A minibinder against an Aeromonas SRPBCC family protein

The starting design is a helical minibinder of 75 residues that lies across the strands of an SRPBCC family protein from Aeromonas, mainly using its third and fourth helices. All structures and binding changes described here are computed, not measured.

Target: MPIPNMESLYSIIIPAPINVVWDEFTTEKGIRNFMAPVCHVIAQPNGPFEIFFENVCDNNEQSSGGSYFLSVIPHKLISLSWSFSSKFPTLQNQKILICIYFKSKDDKTVVSFYQEEGLSSGDWAYGCEFSRNLWENIFLPRLQQRFIHGPIDWSSFPLLDNKHITRVSIYP

Starting binder: DDDDEIVRRLSSLLSSKASKLLKNLQRKVKKNPSPKLFYLYKEVLVVVEASPYFDIDQDDVDEFVEELVENVEDV

Backbone model:
Amino acid sequence: MPIPNMESLYSIIIPAPINVVWDEFTTEKGIRNFMAPVCHVIAQPNGPFEIFFENVCDNNEQSSGGSYFLSVIPHKLISLSWSFSSKFPTLQNQKILICIYFKSKDDKTVVSFYQEEGLSSGDWAYGCEFSRNLWENIFLPRLQQRFIHGPIDWSSFPLLDNKHITRVSIYP
Amino acid sequence: DDDDEIVRRLSSLLSSKASKLLKNLQRKVKKNPSPKLFYLYKEVLVVVEASPYFDIDQDDVDEFVEELVENVEDV
């Protein structure tokens, strides 16, 4: 029974209006601004949500070929069937449910992220932790930084400026 | 069982229409399980259960359930 727990829930404030942040997730140009240099994205149910890194093997572990949209409710909800990194060969036929919620707050956007969690051990748990780390510590912070410093230049290695990262906890 | 109690609790948080859709989906999954139906069911449960933690408006939660269920051919 996939019930969210408090540790699976993550929210971050993005300093941009909701329609702009939505477009960042739902267009290929948007994805190239913050998430990956190469992508194939068609924002509709069963449409691809694939990102690719081509430079080095370690960066390729962030790629998500075979991922796709489950649900697209404009400016409100994206659900993804998300592929495990190639780092986990035993999990290549499995997917992770990810839900991303969008809400306006004071001319900014609160992006809330949920990733399904498996059992506390085994390959599934380890793969899910790797995926959650990518989203919470790389992808979503880069989305925030994109609106502070402009689109990421993939011709050089992107840096995070942690001084400008703002997180919002909505857990009691 | 635990699943029935969870659905009962979540259904009580929904409009009459959305509640009926959730209960009907549960019945279909139990009767003729398939990966597609189970994945949709999981998605719906997660959206409803997570909604208070993300401060999602009630009308949006009902809309999410309705939209998600309508994306399945035969729900």

On binder helix 3, V46 and F54 cover a largely nonpolar surface that includes target L9, L97, Y101 and Y114, while E43 hydrogen-bonds to target S71 and S79. In the following loop, D55 pairs with target K103. Helix 4 sets F64 against target I73, K76, L77 and Y101, and offers D60 and E63 as salt-bridge partners for that K76. Each design is made from the best so far, called the parent, and compared with it.

The first swap, A50Y, replaces a helix 3 alanine that only grazes target P4 and Y101. It is predicted to diminish binding. The tyrosine reaches target M6, L9 and Y114 and hydrogen-bonds to the backbone of N5, but binder K42, E49 and D60 each give up a contact. In this setting, the ring may fit only at its neighbors' expense.

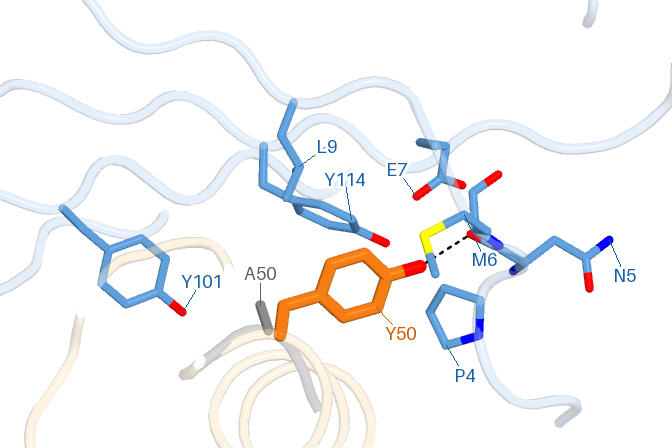
A50Y, with the old side chain gray, the new one orange, and target residues including N5, M6, L9 and Y114 blue. Only one of the repeated predictions is pictured each time, with dashes for its possible hydrogen bonds; the text counts only contacts that most of the models share.

E43K+E49A+D60T removes three acids: E43 at the target serines, E49 against target P4, and D60 at target K76. Predicted affinity is far lower, and the binder cannot be placed reliably. Lost polar pairings and the shift in charge are plausible causes, but no single swap can be blamed.

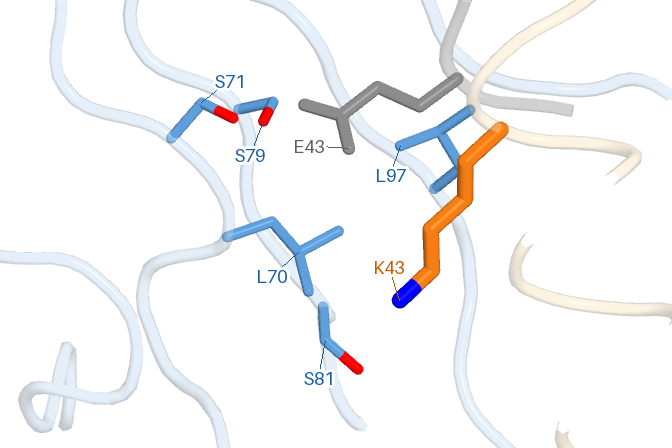
E43K beside target L70, S71, S79, S81 and L97.

In V46W+E49M+D55W, the old valine rests on target P2, L97 and Y114, the glutamate meets target P4, and the aspartate holds target K103. The combination is expected to hurt. W46 retains target L97 and Y114, M49 hardly reaches P4, and W55 trades its bonds to K103 for contact with target I170. Added bulk apparently does not repay the lost polar attachment.

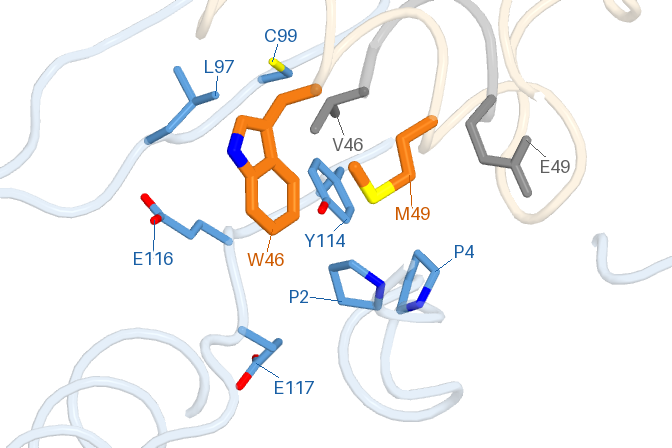
V46W and E49M with target P2, P4, L97 and Y114.

E43T shortens the helix 3 side chain that bonds to target S71 and S79. The swap is predicted to be damaging. Threonine still touches S79 but makes neither hydrogen bond, which probably explains the cost in this parent. Binder K36 gains a bond to target N46, while binder F64 loses target L77.

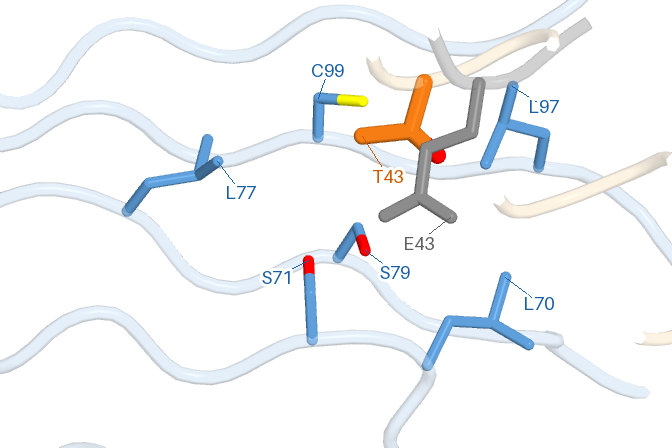
E43T among target S71, L77, S79 and L97.

N71E adds a charge on helix 4, where the asparagine just brushes target P45. Predicted affinity is lower. The glutamate finds no lasting partner, and binder I56, D60 and E63 lose interactions with target Y101 or K76, so the effect is probably indirect.

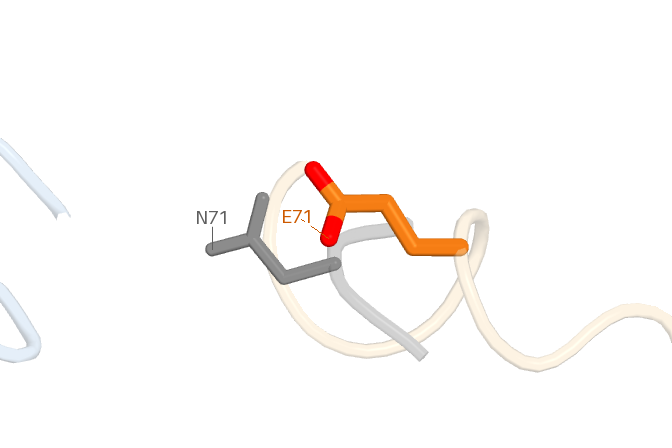
N71E, with the old binder laid onto the new pose and no target residue near enough to draw.

D60S changes only the helix 4 aspartate that pairs with target K76. It is expected to hurt binding. Serine makes no stable contact, and the salt bridge from binder E63 to the same lysine also disappears. The two acids may work together to hold this helix in place.

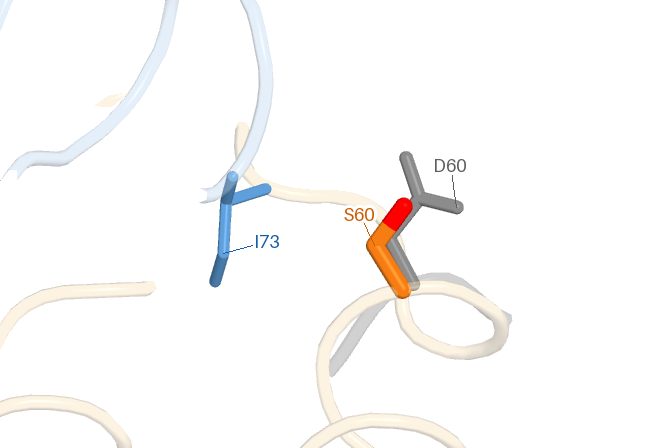
D60S near target I73, with the old binder laid onto the new pose.

V47S+A50Y+E67Q is again made from the starting design. V47 lies at the fringe of target L77 and Y101, A50 skims target P4 and Y101, and E67 on helix 4 leans on target I73. This design is predicted to boost binding and becomes the parent. S47 hydrogen-bonds to target Y101, and Q67 keeps the I73 contact. Y50 now nestles among target M1, I3, P4, L9 and Y114 and bonds to the backbone of P2. Since A50Y alone was unfavorable, the smaller, polar residue a turn away may let the ring settle better, though the individual contributions are not separated.

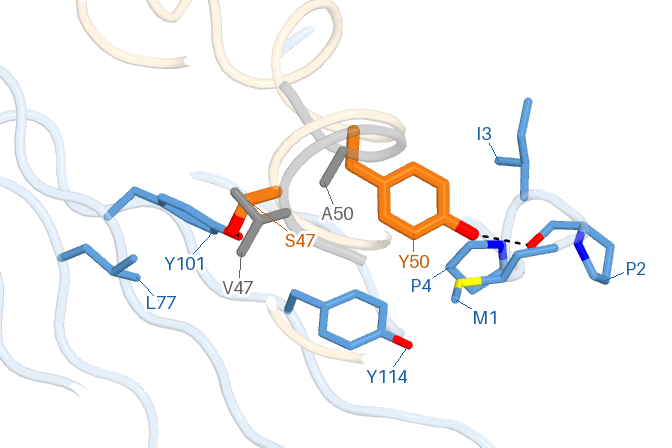
A50Y and V47S with target M1, P2, P4, Y101 and Y114.

E43T is now tried in this parent, where the glutamate still bonds to target S71 and S79. Here it is predicted to be advantageous, and it is carried forward with the previous three swaps. T43 makes the hydrogen bond to S79 that it lacked before. Binder Y39 engages target L70 and E116, and binder K36 meets target N46. The earlier swaps probably seat helix 3 so that a short hydroxyl side chain can reach its partner.

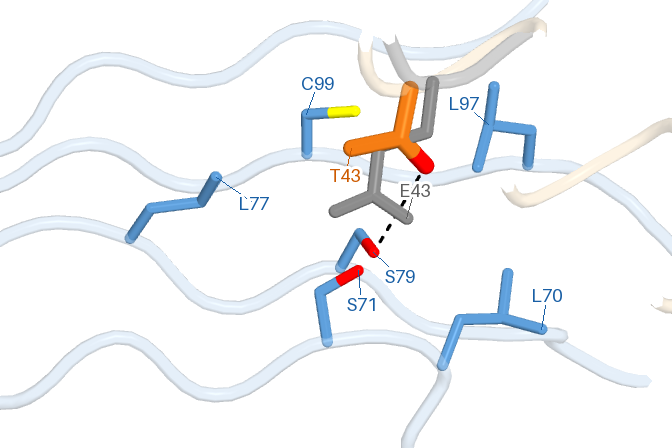
E43T with target L70, S71, S79 and C99.

P52E replaces a helix 3 proline that has no regular contact with the target. The swap is predicted to be tolerated, with essentially no change, and the parent stays. Glutamate is equally unengaged, as suits a position outside the interface.

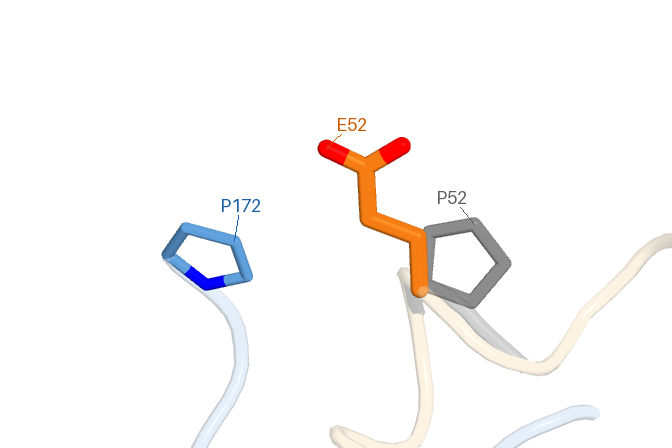
P52E near target P172.

F38Y adds a hydroxyl to another helix 3 residue without a settled target partner. It is predicted to diminish binding. The tyrosine also stays unengaged, while binder K36 loses its packing against target N46 and binder L68 gains target L77. These contacts do not clearly explain the result.

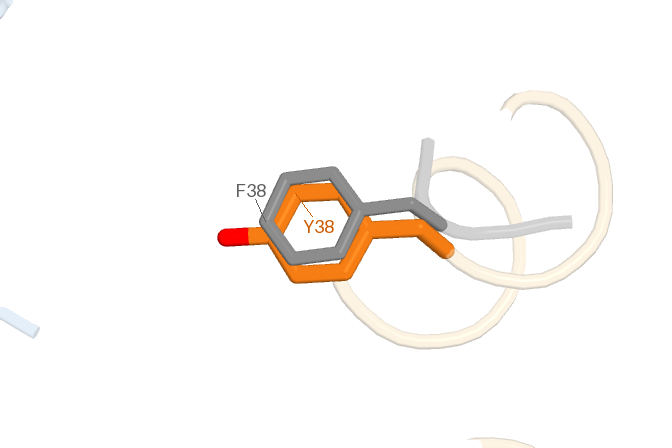
F38Y, with no target residue close enough to be shown.

F54I alters the helix 3 ring that covers target L9, Y101, S112 and Y114. The result is lower predicted affinity. Isoleucine keeps all of these but Y114, and binder Y53 parts from target L9. The patch seems to need the breadth of an aromatic ring as well as its hydrophobicity.

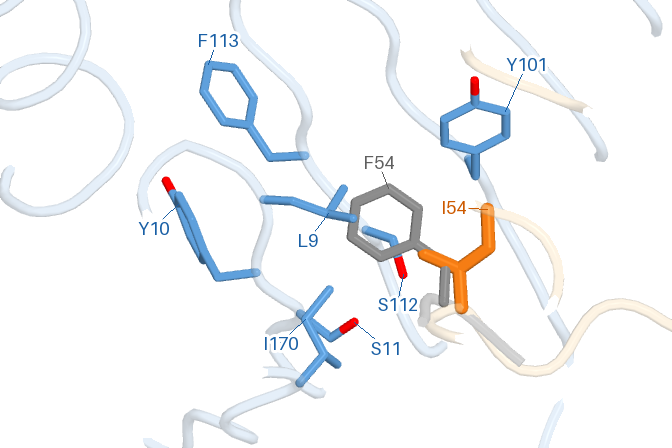
F54I against target L9, Y101 and S112.

V46I+D57Y+F64Y spans the interface. In the parent, V46 touches target M1 and Y114, loop residue D57 pairs with target K103, and F64 lies against target I73, K76, L77 and Y101. The design is predicted to be severely damaging. The binder shifts, I46 keeps only Y114, Y57 has no lasting partner, and Y64 loses K76 and Y101. The missing salt bridge and crowding at previously snug positions could both contribute.

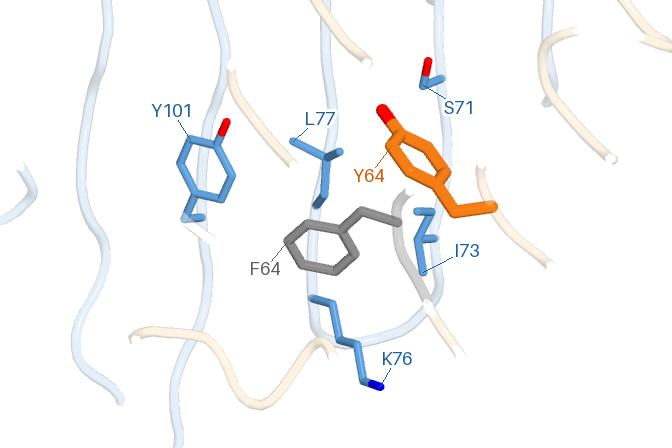
F64Y among target I73, K76, L77 and Y101.

K36Q+K42E+E49K rearranges charge along helix 3. K36 bonds to target N46 and touches Y68 there, whereas K42 only skirts target M1, L97 and E116, and E49 target M1 and P4. Predicted affinity falls sharply. In a shifted pose, Q36 leaves N46, E42 bonds to target Y114, and K49 to the backbone of target M6. Binder Y39 loses its bonds to target K95 and E116. Repulsion between E42 and target E116 may encourage the move, and the new bonds apparently do not compensate.

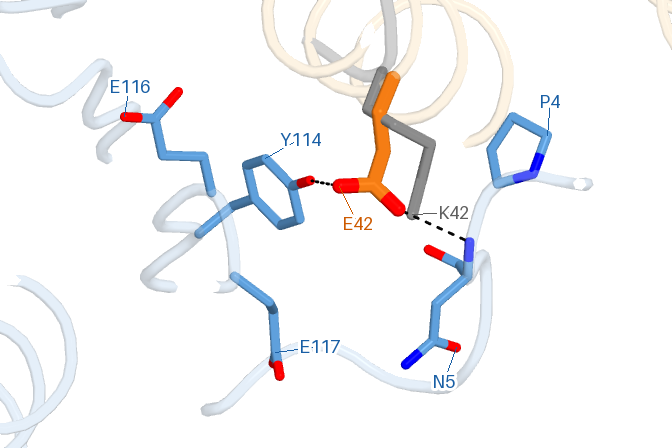
K42E near target P4, Y114 and E116, with the old binder laid onto the new pose.

L40P replaces a helix 3 leucine in glancing contact with target L70 and S71. This is expected to hurt. Proline makes no persistent contact, and nearby K36 and Y39 lose hydrogen bonds to target N46 and K95. Lacking a backbone amide hydrogen, proline probably distorts the helix that presents them.

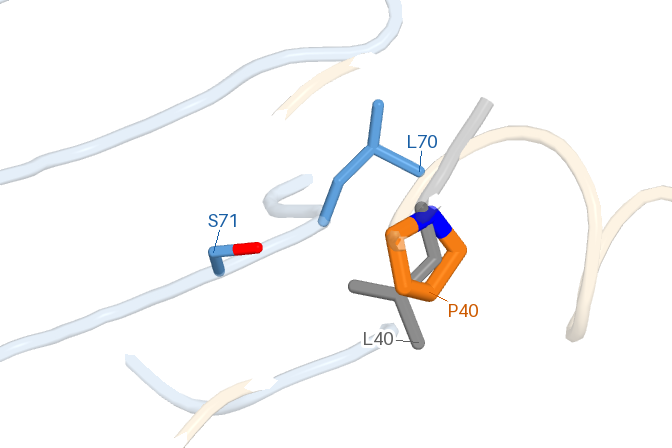
L40P beside target L70 and S71.

K36E+V46K+D55L changes the lysine at target N46 and Y68, the valine at target M1 and Y114, and the aspartate at target K103. Together the swaps are predicted to diminish binding greatly. The binder moves, E36 disengages, and L55 rests on target Y101. K46 forms a salt bridge with target E116, which loses its bond to binder Y39. The new ion pair seems a poor exchange for the parent's attachments.

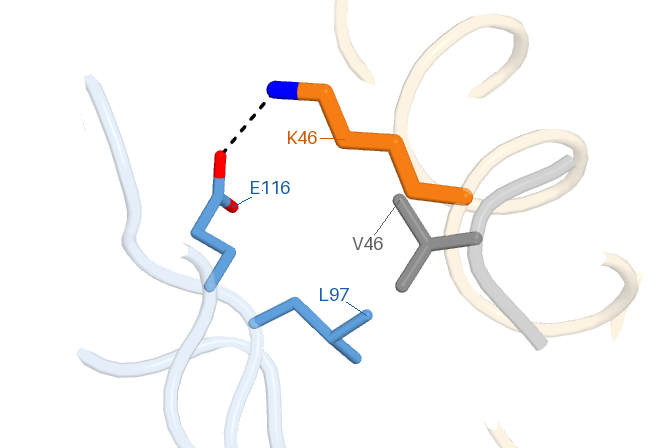
V46K with target L97 and E116, the old binder laid onto the new pose.

In Y39F+F54V+L68I, the old tyrosine touches target L70 and L97 and bonds to E116 and the K95 backbone. F54 covers the patch around target L9, and L68 on helix 4 meets target I73. The design is expected to hurt badly. F39 remains well packed but makes neither hydrogen bond, V54 reaches only target Y101, and I68 scarcely meets the target. The shrunken contact at position 54 echoes F54I, and losing the tyrosine hydroxyl probably adds to the cost.

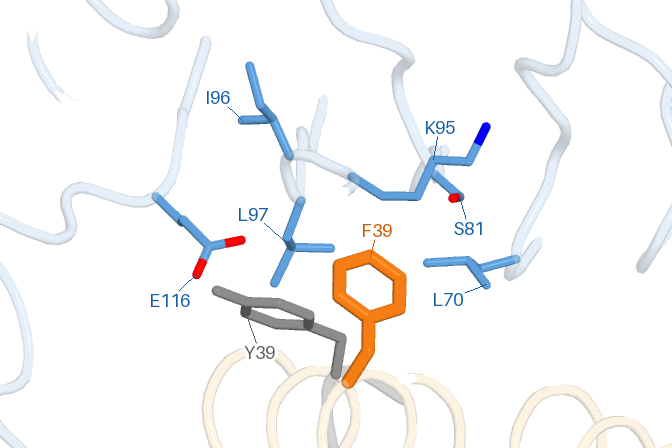
Y39F among target L70, K95, L97 and E116.

V46S+S47M+Y50I reworks the middle of helix 3, where V46 meets target M1 and Y114, S47 bonds to target Y101, and Y50 lies on target P4, L9 and Y114. Predicted affinity is much lower. The binder is displaced, with S46 making only faint contact, M47 turning to target L77 and C99, and I50 losing L9. Together the swaps probably undo the match of polar and nonpolar groups that positions the helix.

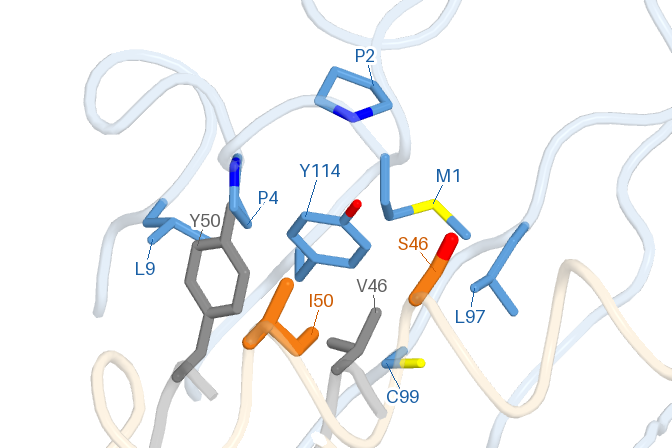
Y50I and V46S with target M1, P4, L9, L97 and Y114.

The best design overall carries E43T+V47S+A50Y+E67Q. Its predicted affinity is far higher than that of the start, and its interface is modelled with confidence.

Final binder: DDDDEIVRRLSSLLSSKASKLLKNLQRKVKKNPSPKLFYLYKTVLVSVEYSPYFDIDQDDVDEFVEQLVENVEDV

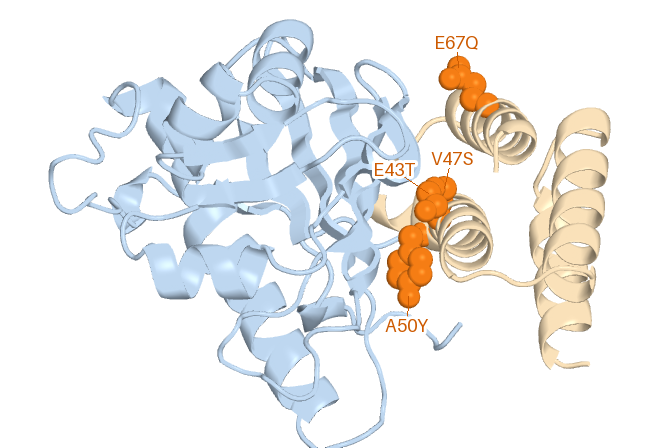
The whole final complex, with the target pale blue, the binder pale orange, and side chains that differ from the start as orange spheres.

For this target, the predictions favor a binder whose helix 3 lays aromatic rings at positions 50 and 54 over target L9 and Y114, with a compact nonpolar residue at 46. They favor small hydroxyl side chains at 47 and 43, bonding to target Y101 and S79. These choices depend on their setting: Y50 and T43 are each unfavorable alone in the starting design, and both succeed only in designs that also carry S47 and Q67.

Around that center, the predictions favor keeping binder K36 at target N46, Y39 at target K95 and E116, and F64 against target I73 and L77. Acids at binder positions 55 and 57 suit target K103, and those at 60 and 63 suit target K76. Several of these preferences rest on combined swaps and are less certain than those for F54 and D60. The predictions disfavor shrinking the ring at 54, removing the lysines' acidic partners, placing proline at 40, and adding bulk or charge that gains a local contact while displacing established ones.